# Reading a nanobody interface on a tail assembly chaperone

The target is a tail assembly chaperone E/41/14-like protein from Pseudomonadota, and the sequence used here may be just one domain of it.

Target sequence: MTTPTSKTIMLDTPIKRGQQTINEVTVRKPNAGELRGLSLSSLLTLDVNELGKLLPRITTPILHEPDIQQLDPADLVELGTGAISFFVKKDKQEALSPTA

The binder is a 121-residue nanobody, starting from: QVQLVESGGGSVQAGGSLRLSCAASGVTGRLVSMGWFRQAPGKQREFVAAILIRIDGTYYADSVKGRFTITRDNAKNTMYLQMDSLKPEDTAVYYCNAVSYSSSSRVQKYWGQGTQVTVSS

Modelled complex:
């Protein structure tokens, strides 16, 4: 049994880019190099500017920074939370620290 | 409108413990995350810990991992930071942070006024 390395998110408000309409976006797990230079604290607070640096590196189709700035708030939250979920550990009250 | 009220700061000796609380009130919409930042004299504000409410996920700065624990009481919109094995380097003003959104408004960030934590050697 393996942990998923990507998530596909259906947009509530499709992105229109020229003649292209984007209805869904796949977000993959970032590698360490793709996180370099980014503020993890800003990502964890769903900062739109910092997400605008990360999401273009890990989305299919590629979301460019202008697309991210114009996202419906619910879609921004879903995309941002989806990306962050790959490197945030779930911590429960009675859970022991799991080994990798 | 949204108000974050921190409590629980104070002075302790190295090796001691403190528990910070952050109560959120006036929340219109949906909390997405809550977290703690800190700022020591002469330094930039730095991240300490956060909880992503939708996925009940936590993340800690390397400098506090294993010593600090963030938890949340969903019923009261209150977040806690249990700080164990405190070091003089943990001395700082600790700020609560919250992020929310609604279908009618963009993602908004809120900050508390801060609470002082002082750790003596």
């Amino acid at each position: 049994m393996t942990t998923p390395t990507s998530k596909t998110i259906m947009l509530d408000t499709p992105i229109k880019r020229g003649q292209q309409t984007i209805n869904e976006v796949t977000v993959r797990k970032p590698n360490a190099g793709e996180l370099r230079g980014l503020s993890l604290s800003s990502l964890l607070t769903l900062d739109v500017n910092e997400l605008g640096k990360l999401l273009p590196r890990i989305t299919t189709p590629i979301l460019h920074e202008p697309d991210i700035q114009q996202l419906d708030p619910a879609d921004l939250v879903e995309l941002g939370t989806g990306a962050i979920s790959f490197f945030v550990k779930k911590d429960k009250q009675e859970a022991l620290s799991p080994t990798a | 409108q949204v108000q974050l009220v921190e409590s629980g700061g104070g002075s302790v000796q190295a090796g001691g413990s403190l528990r910070l609380s952050c109560a959120a009130s006036g929340v219109t919409g949906r909390l997405v995350s809550m977290g703690w930042f800190r700022q020591a004299p002469g330094k930039q504000r730095e991240f300490v810990a956060a909880i992503l409410i939708r996925i009940d996920g936590t993340y800690y700065a390397d400098s506090v991992k294993g010593r600090f624990t963030i938890t949340r009481d969903n019923a009261k919109n209150t977040m806690y930071l249990q700080m164990d094995s405190l070091k003089p380097e943990d001395t700082a003003v600790y700020y609560c942070n919250a992020v929310s959104y609604s279908s009618s408004s963009r993602v908004q960030k809120y900050w508390g006024q801060g609470t002082q934590v002082t750790v003596s050697s």

Numbering runs sequentially along each chain, with no antibody scheme. The site takes in target residues S41 to D47, helical positions between P73 and F87, and the loop from V88 to D91.

Nothing here is measured: the structures are predicted, and a computed interface score decides each outcome. In each round, a script edits the best design so far, called the reference. Edits always refer to the binder.

## CDR2 and the far end of the target

What does L52Y do in CDR2? Predicted affinity increases. The leucine lies against target I84 and V88. In a shifted pose, the tyrosine keeps I84 and hydrogen-bonds to the backbone of L44, so it plausibly helps by offering both a hydrophobic ring and a polar tip. Other contacts rearrange too, with binder I55 reaching target T81 and binder V99 reaching L46. L52Y joins the reference.

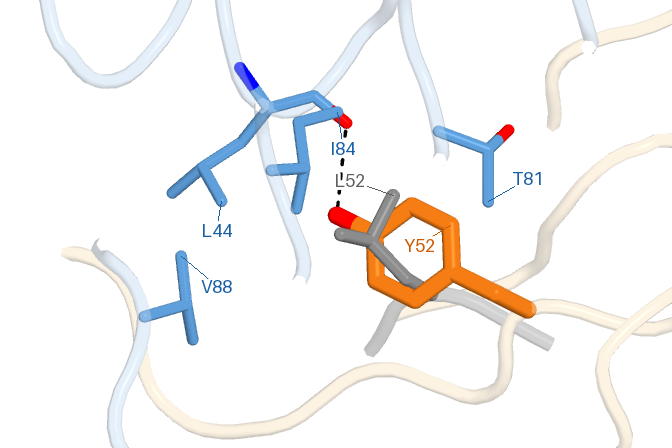
L52Y near target L44, T81, I84 and V88, with the old side chain in gray, the new one in orange and target residues in blue. Throughout, dashed lines are the polar contacts of just the one model drawn; only those that persist from model to model count as bonds in the text.

How does D56W fare, further along the loop? The score is about level. The aspartate has no steady partner, whereas the tryptophan rests on target Q93 and forms a backbone hydrogen bond with D91. The pose moves, and binder Y59 loses K90. The added contacts bring no net predicted gain, so the edit is dropped.

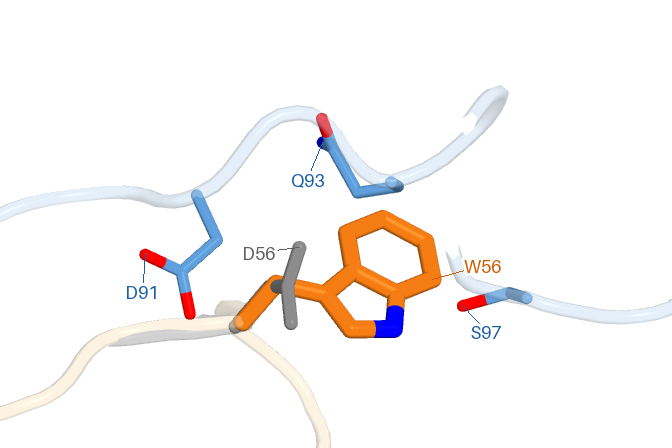
D56W beside target D91, Q93 and S97, with the old binder laid onto the new pose.

What about its neighbour, with I55N? This design comes out behind in the prediction. The isoleucine sits against target T81, while the asparagine only grazes S85 and K90 as the pose shifts. Trading a branched hydrophobic side chain for an amide probably gives up useful packing along the helix. I55 stays.

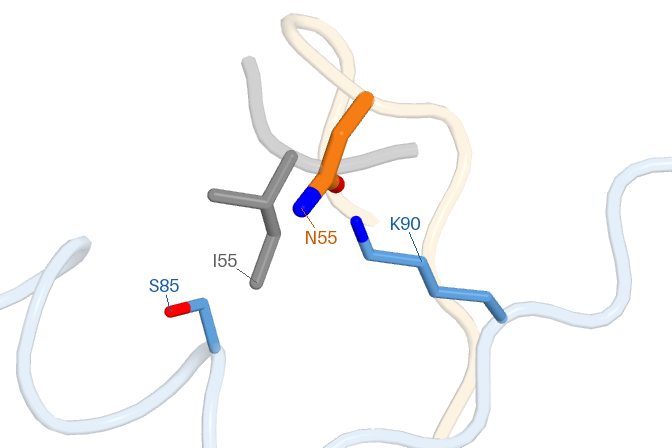
I55N with target S85 and K90, with the old binder laid onto the new pose.

## The patch around V77

What happens with V32N+D56G, in CDR1 and CDR2? Predicted affinity decreases sharply. The model can no longer place the binder with confidence. V32 normally touches target L46 and V77, nonpolar company that would suit asparagine poorly, and D56 has no stable contact to lose. That makes V32N the likelier cause, but glycine could also loosen CDR2, and the pair is not separated. Neither is kept.

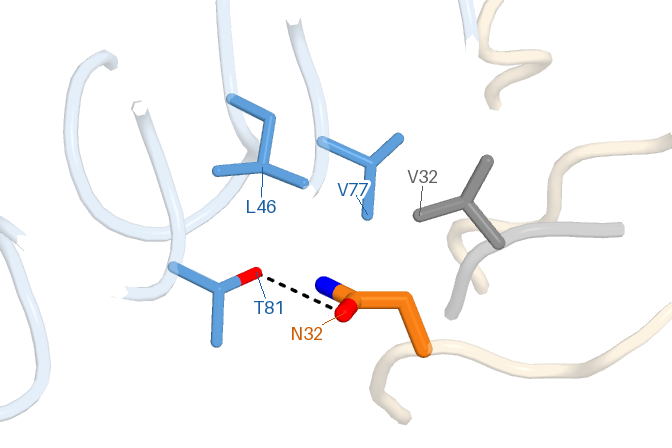
V32N with target L46, V77 and T81.

And Y101S, in CDR3? It is far inferior by the score. The tyrosine covers target P73, A74 and V77, and with serine the predicted pose becomes unreliable. Serine is presumably too small and polar to cover that hydrophobic stretch of helix. The reference keeps Y101.

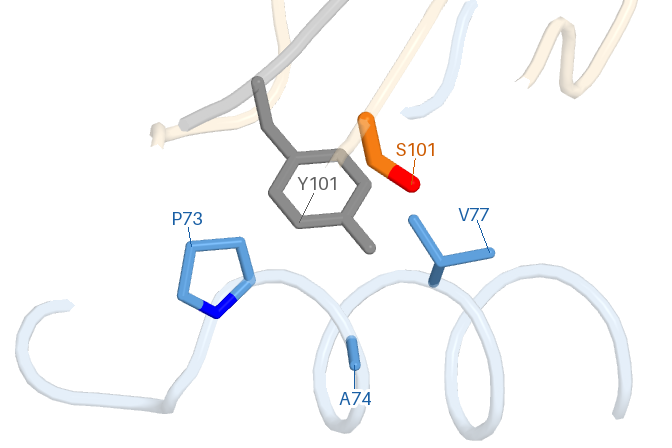
Y101S with target P73, A74 and V77.

## Positions 56 to 59 and CDR3 near T45

How does T58Q compare in CDR2? Predicted affinity is essentially unchanged. The threonine brushes target K90 and D91, and the glutamine variant shifts to make a backbone-to-backbone hydrogen bond with K89. Such a bond needs no particular side chain, and the starting design makes it with threonine. T58 remains.

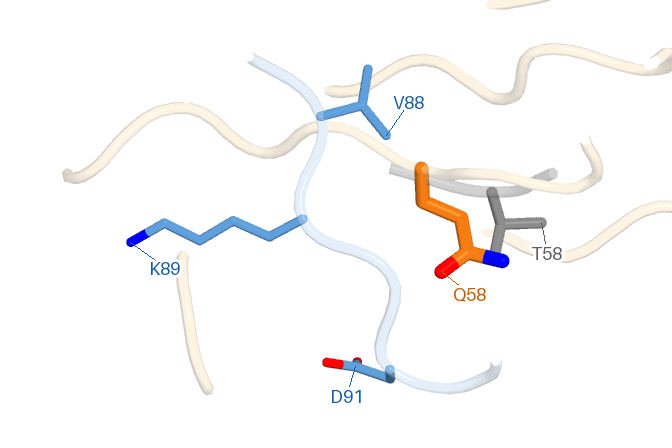
T58Q beside target V88, K89 and D91.

What does G57T bring, one residue earlier? The design is inferior by the score. Glycine makes no lasting contact, and threonine adds one with target K90, so the contacts do not explain the loss. Perhaps the loop needs a backbone shape that glycine adopts more easily. The edit is set aside.

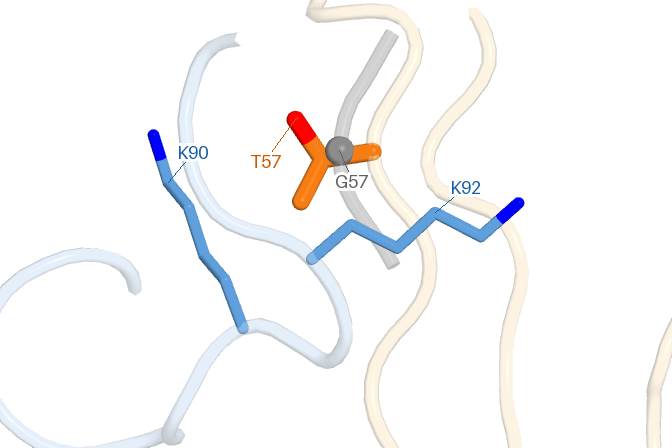
G57T near target K90 and K92.

Over in CDR3, what follows from V99Y? It comes out far behind in the prediction. Valine fits against target T45 and L46, but the tyrosine version has no dependable pose. A large ring may simply lack room where the compact valine sits. V99 is retained.

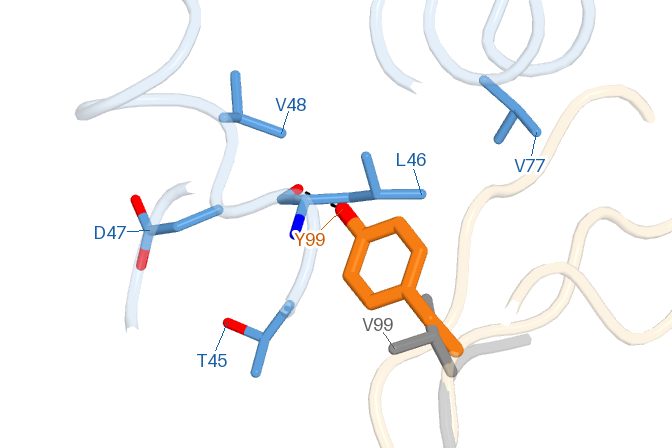
V99Y among target T45, L46, D47, V48 and V77.

What is the effect of D56Q+Y59L in CDR2? The pair is superior by the score. Y59 contacts target V88 and K90, while L59 settles against L44 and F87, a natural hydrophobic setting for leucine. Q56 only skims K89 and K90.

The pose also shifts: binder Y52 gains L44 and V88, T58 regains its backbone bond with K89, and I55 leaves T81. The leucine offers the more obvious explanation, but neither edit is tested alone. Both enter the reference alongside L52Y.

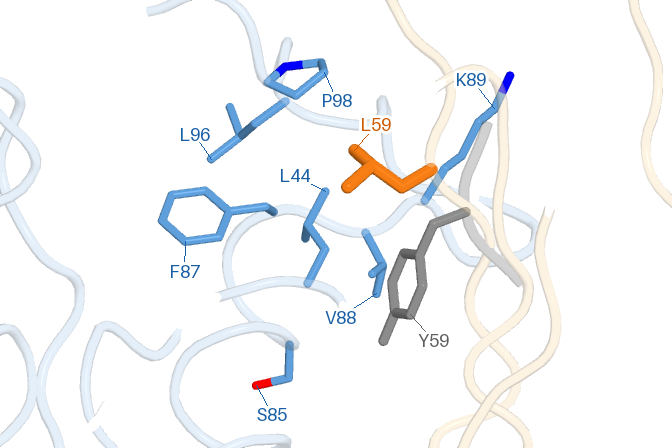
Y59L with target L44, F87, V88 and neighbouring residues.

## The hydrophobic face, from L44 to F87

Where does V32M in CDR1 lead? To a large decrease in predicted affinity. Valine spans target L46 and V77, and methionine holds only V77. The pose moves and binder L59 loses F87, suggesting that the longer side chain disturbs the fit well beyond its own position. The valine stays.

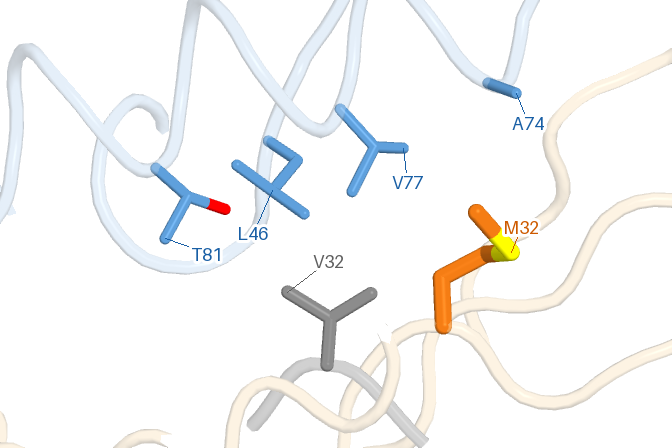
V32M with target L46, A74, V77 and T81.

How does L59Y+Y101F turn out? Predicted affinity decreases. The restored Y59 keeps target L44 and F87 and adds L40 and V88, while F101 covers P73, A74 and V77 just as tyrosine does. The contacts give no reason for the decline, which could come from the bulk at 59, the missing hydroxyl at 101, or both. The reference is unchanged.

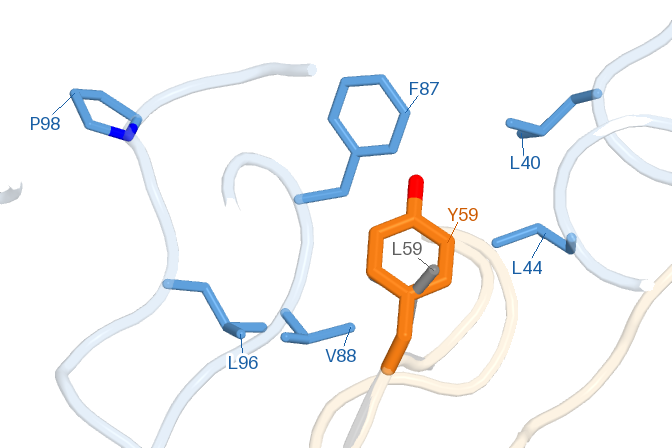
L59Y with target L40, L44, F87, V88, L96 and P98.

What about Y101M on its own? It comes out behind in the prediction. Methionine still meets target A74 and V77 but misses P73, and binder V99 loses L46. A flexible chain probably covers this patch less well than a flat ring, although the penalty is milder than with serine earlier. Y101 is kept.

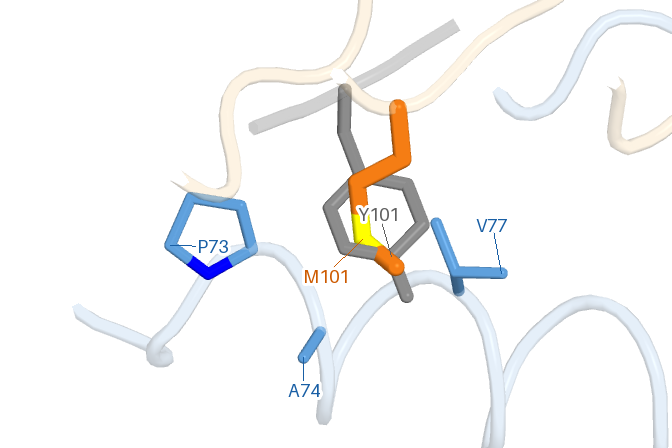
Y101M against target P73, A74 and V77.

How does the CDR3 pair V99Y+K109R perform? It is inferior by a wide margin in the score. In the reference, V99 touches target T45 and L46, and K109 hydrogen-bonds to T45 and forms a salt bridge with D47. The edited binder cannot be positioned reliably. V99Y alone has the same effect on the earlier reference, so this says little about arginine. Both edits are discarded.

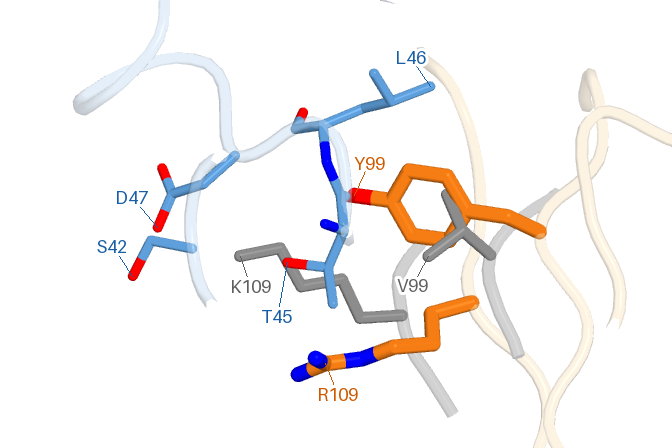
V99Y+K109R near target S42, T45, L46 and D47.

And V32L+Y101M, on either side of target V77? Predicted affinity decreases steeply. L32 keeps target L46 and V77, while M101 again lacks P73, which binder S105 now touches. The loss exceeds that of Y101M alone, implicating the leucine at least in this combination. Its contacts look intact, so crowding is only a guess, though one consistent with V32M. Neither edit carries forward.

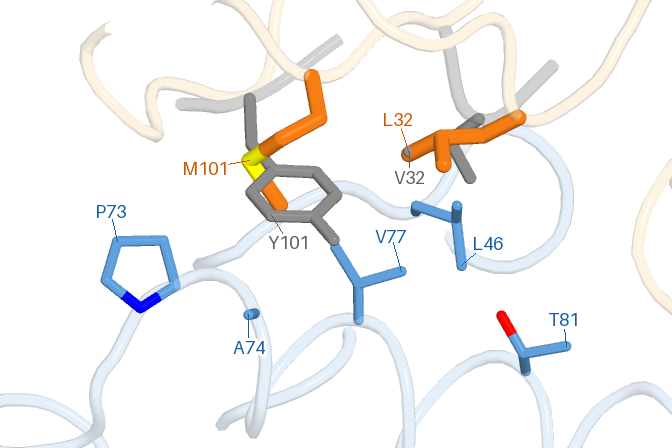
V32L+Y101M with target L46, P73, A74, V77 and T81.

## CDR2 beside T81

What does R54N change? The design comes out ahead in the prediction. Arginine forms a salt bridge with target E78, whereas the shorter asparagine nestles against T81 and hydrogen-bonds to it. Binder I55 regains T81 as well. A close polar contact that lets the loop sit against the helix seems worth more here than a charge pair on a long, flexible side chain. R54N becomes part of the reference.

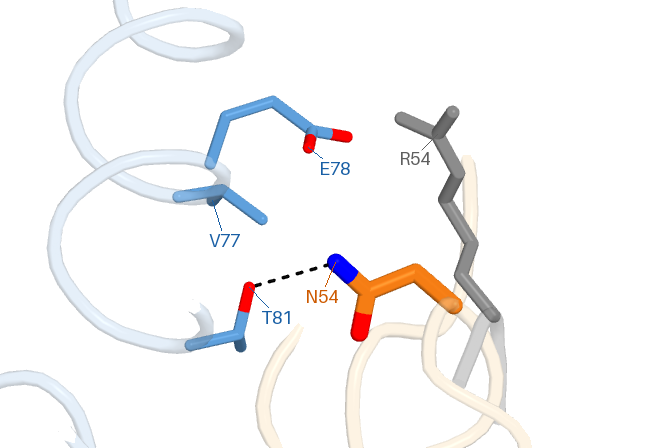
R54N beside target V77, E78 and T81.

Next door, how does I55Y do? It falls far behind in the prediction. I55 now touches target T81, S85 and V88 and has a backbone hydrogen bond to K90. Tyrosine retains only S85, the pose shifts, and binder N54 loses its hold on T81. Together with I55N, this suggests the spot needs a hydrophobic side chain of moderate size. Isoleucine remains.

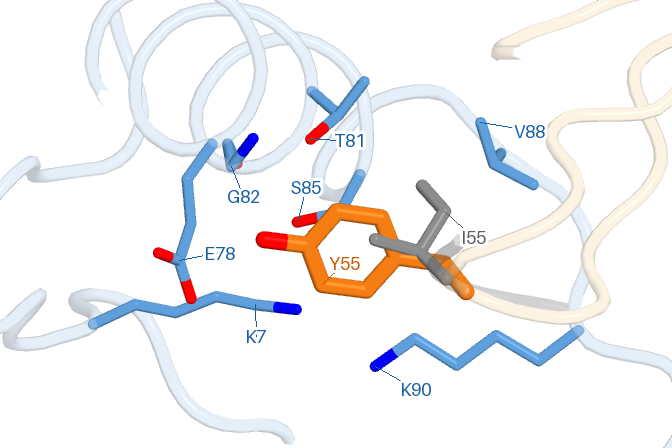
I55Y among target E78, T81, G82, S85, V88 and K90.

## CDR1 and CDR3 near P73 and D47

What comes of V32A+R106G, in CDR1 and CDR3? The score holds roughly steady. Alanine keeps target V77 but loses L46, and position 106 has only a glancing contact with P73 either way. Binder I55 also loses V88. Position 32 appears to tolerate shrinking better than growing, although R106G could be masking a cost. The pair is not adopted.

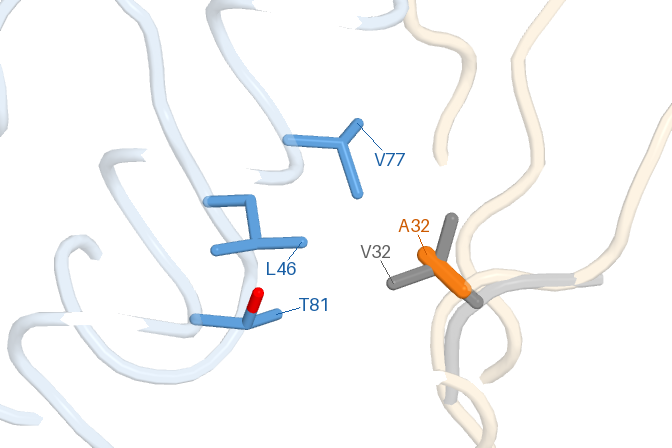
V32A with target L46, V77 and T81.

What does K109R do alone? Predicted affinity stays about the same. Arginine preserves the contact with target T45 and the salt bridge with D47, losing only the hydrogen bond to T45. Either positive side chain seems able to serve this acidic spot. The reference keeps lysine.

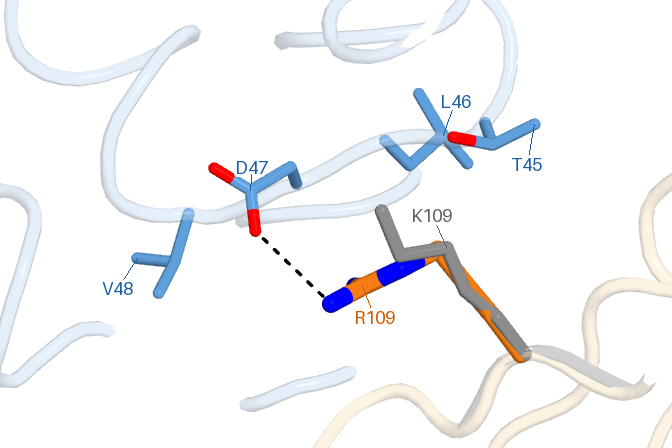
K109R with target T45, L46, D47 and V48.

How does Y101M+K109N compare? It is inferior by the score. M101 reaches target P73, A74 and V77 this time, while N109 hydrogen-bonds to the T45 backbone and gives up D47. Losing the salt bridge may hurt, but Y101M alone also lowers predicted affinity, so the share due to asparagine is unclear. Since methionine now touches P73, missing that residue may not be its whole problem. Neither edit is kept.

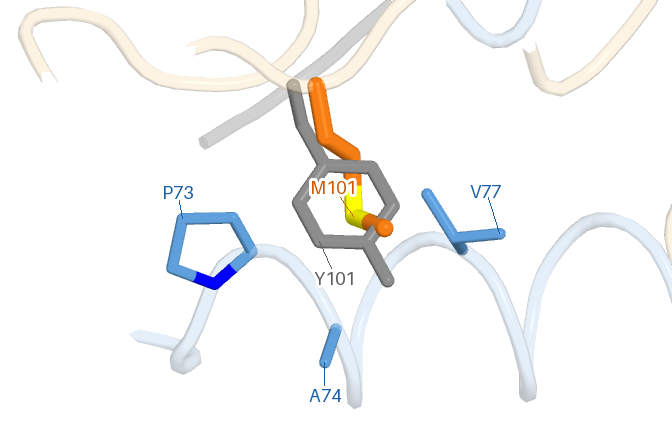
Y101M beside target P73, A74 and V77.

## The whole interface

The best design carries L52Y+R54N+D56Q+Y59L, all in CDR2. It is far superior to the start by the score, and its interface is predicted with confidence.

Final sequence: QVQLVESGGGSVQAGGSLRLSCAASGVTGRLVSMGWFRQAPGKQREFVAAIYINIQGTLYADSVKGRFTITRDNAKNTMYLQMDSLKPEDTAVYYCNAVSYSSSSRVQKYWGQGTQVTVSS

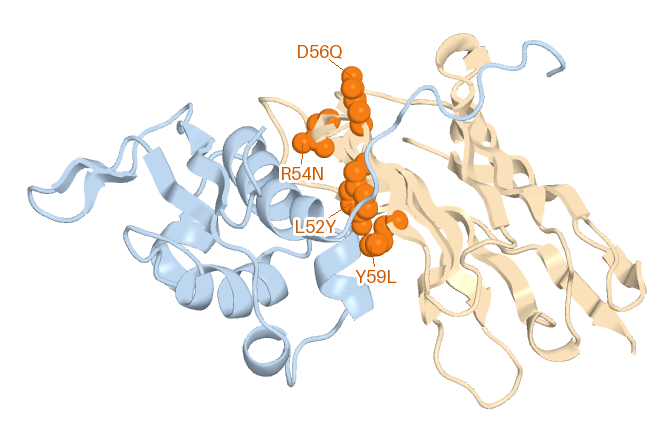
The final complex, with the target in pale blue, the binder in pale orange and side chains that differ from the start as orange spheres.

The predictions favor a closely fitted hydrophobic surface with a few well-placed polar contacts. In CDR2, that means tyrosine at 52 to lie against target I84 and bond to the L44 backbone, asparagine at 54 for T81, and isoleucine at 55 along T81, S85 and V88. Leucine at 59 meets L44 and F87, though its predicted benefit is seen only together with Q56. Position 58 contributes through its backbone, and glycine is preferred to threonine at 57.

Elsewhere, the predictions favor compact side chains at 32 and 99 beside target L46, tyrosine at 101 across P73, A74 and V77, and lysine or arginine at 109 facing D47. Framework residues F37 and F47, never edited, complete the contact with S41, L44 and T45.

The edits to avoid, by these predictions, are longer side chains at 32, tyrosine at 55 or 99, asparagine at 55, and serine or methionine at 101. Extra contacts alone are a poor guide: the modelled interface seems to reward side chains that fit their own spot and leave their neighbours in place.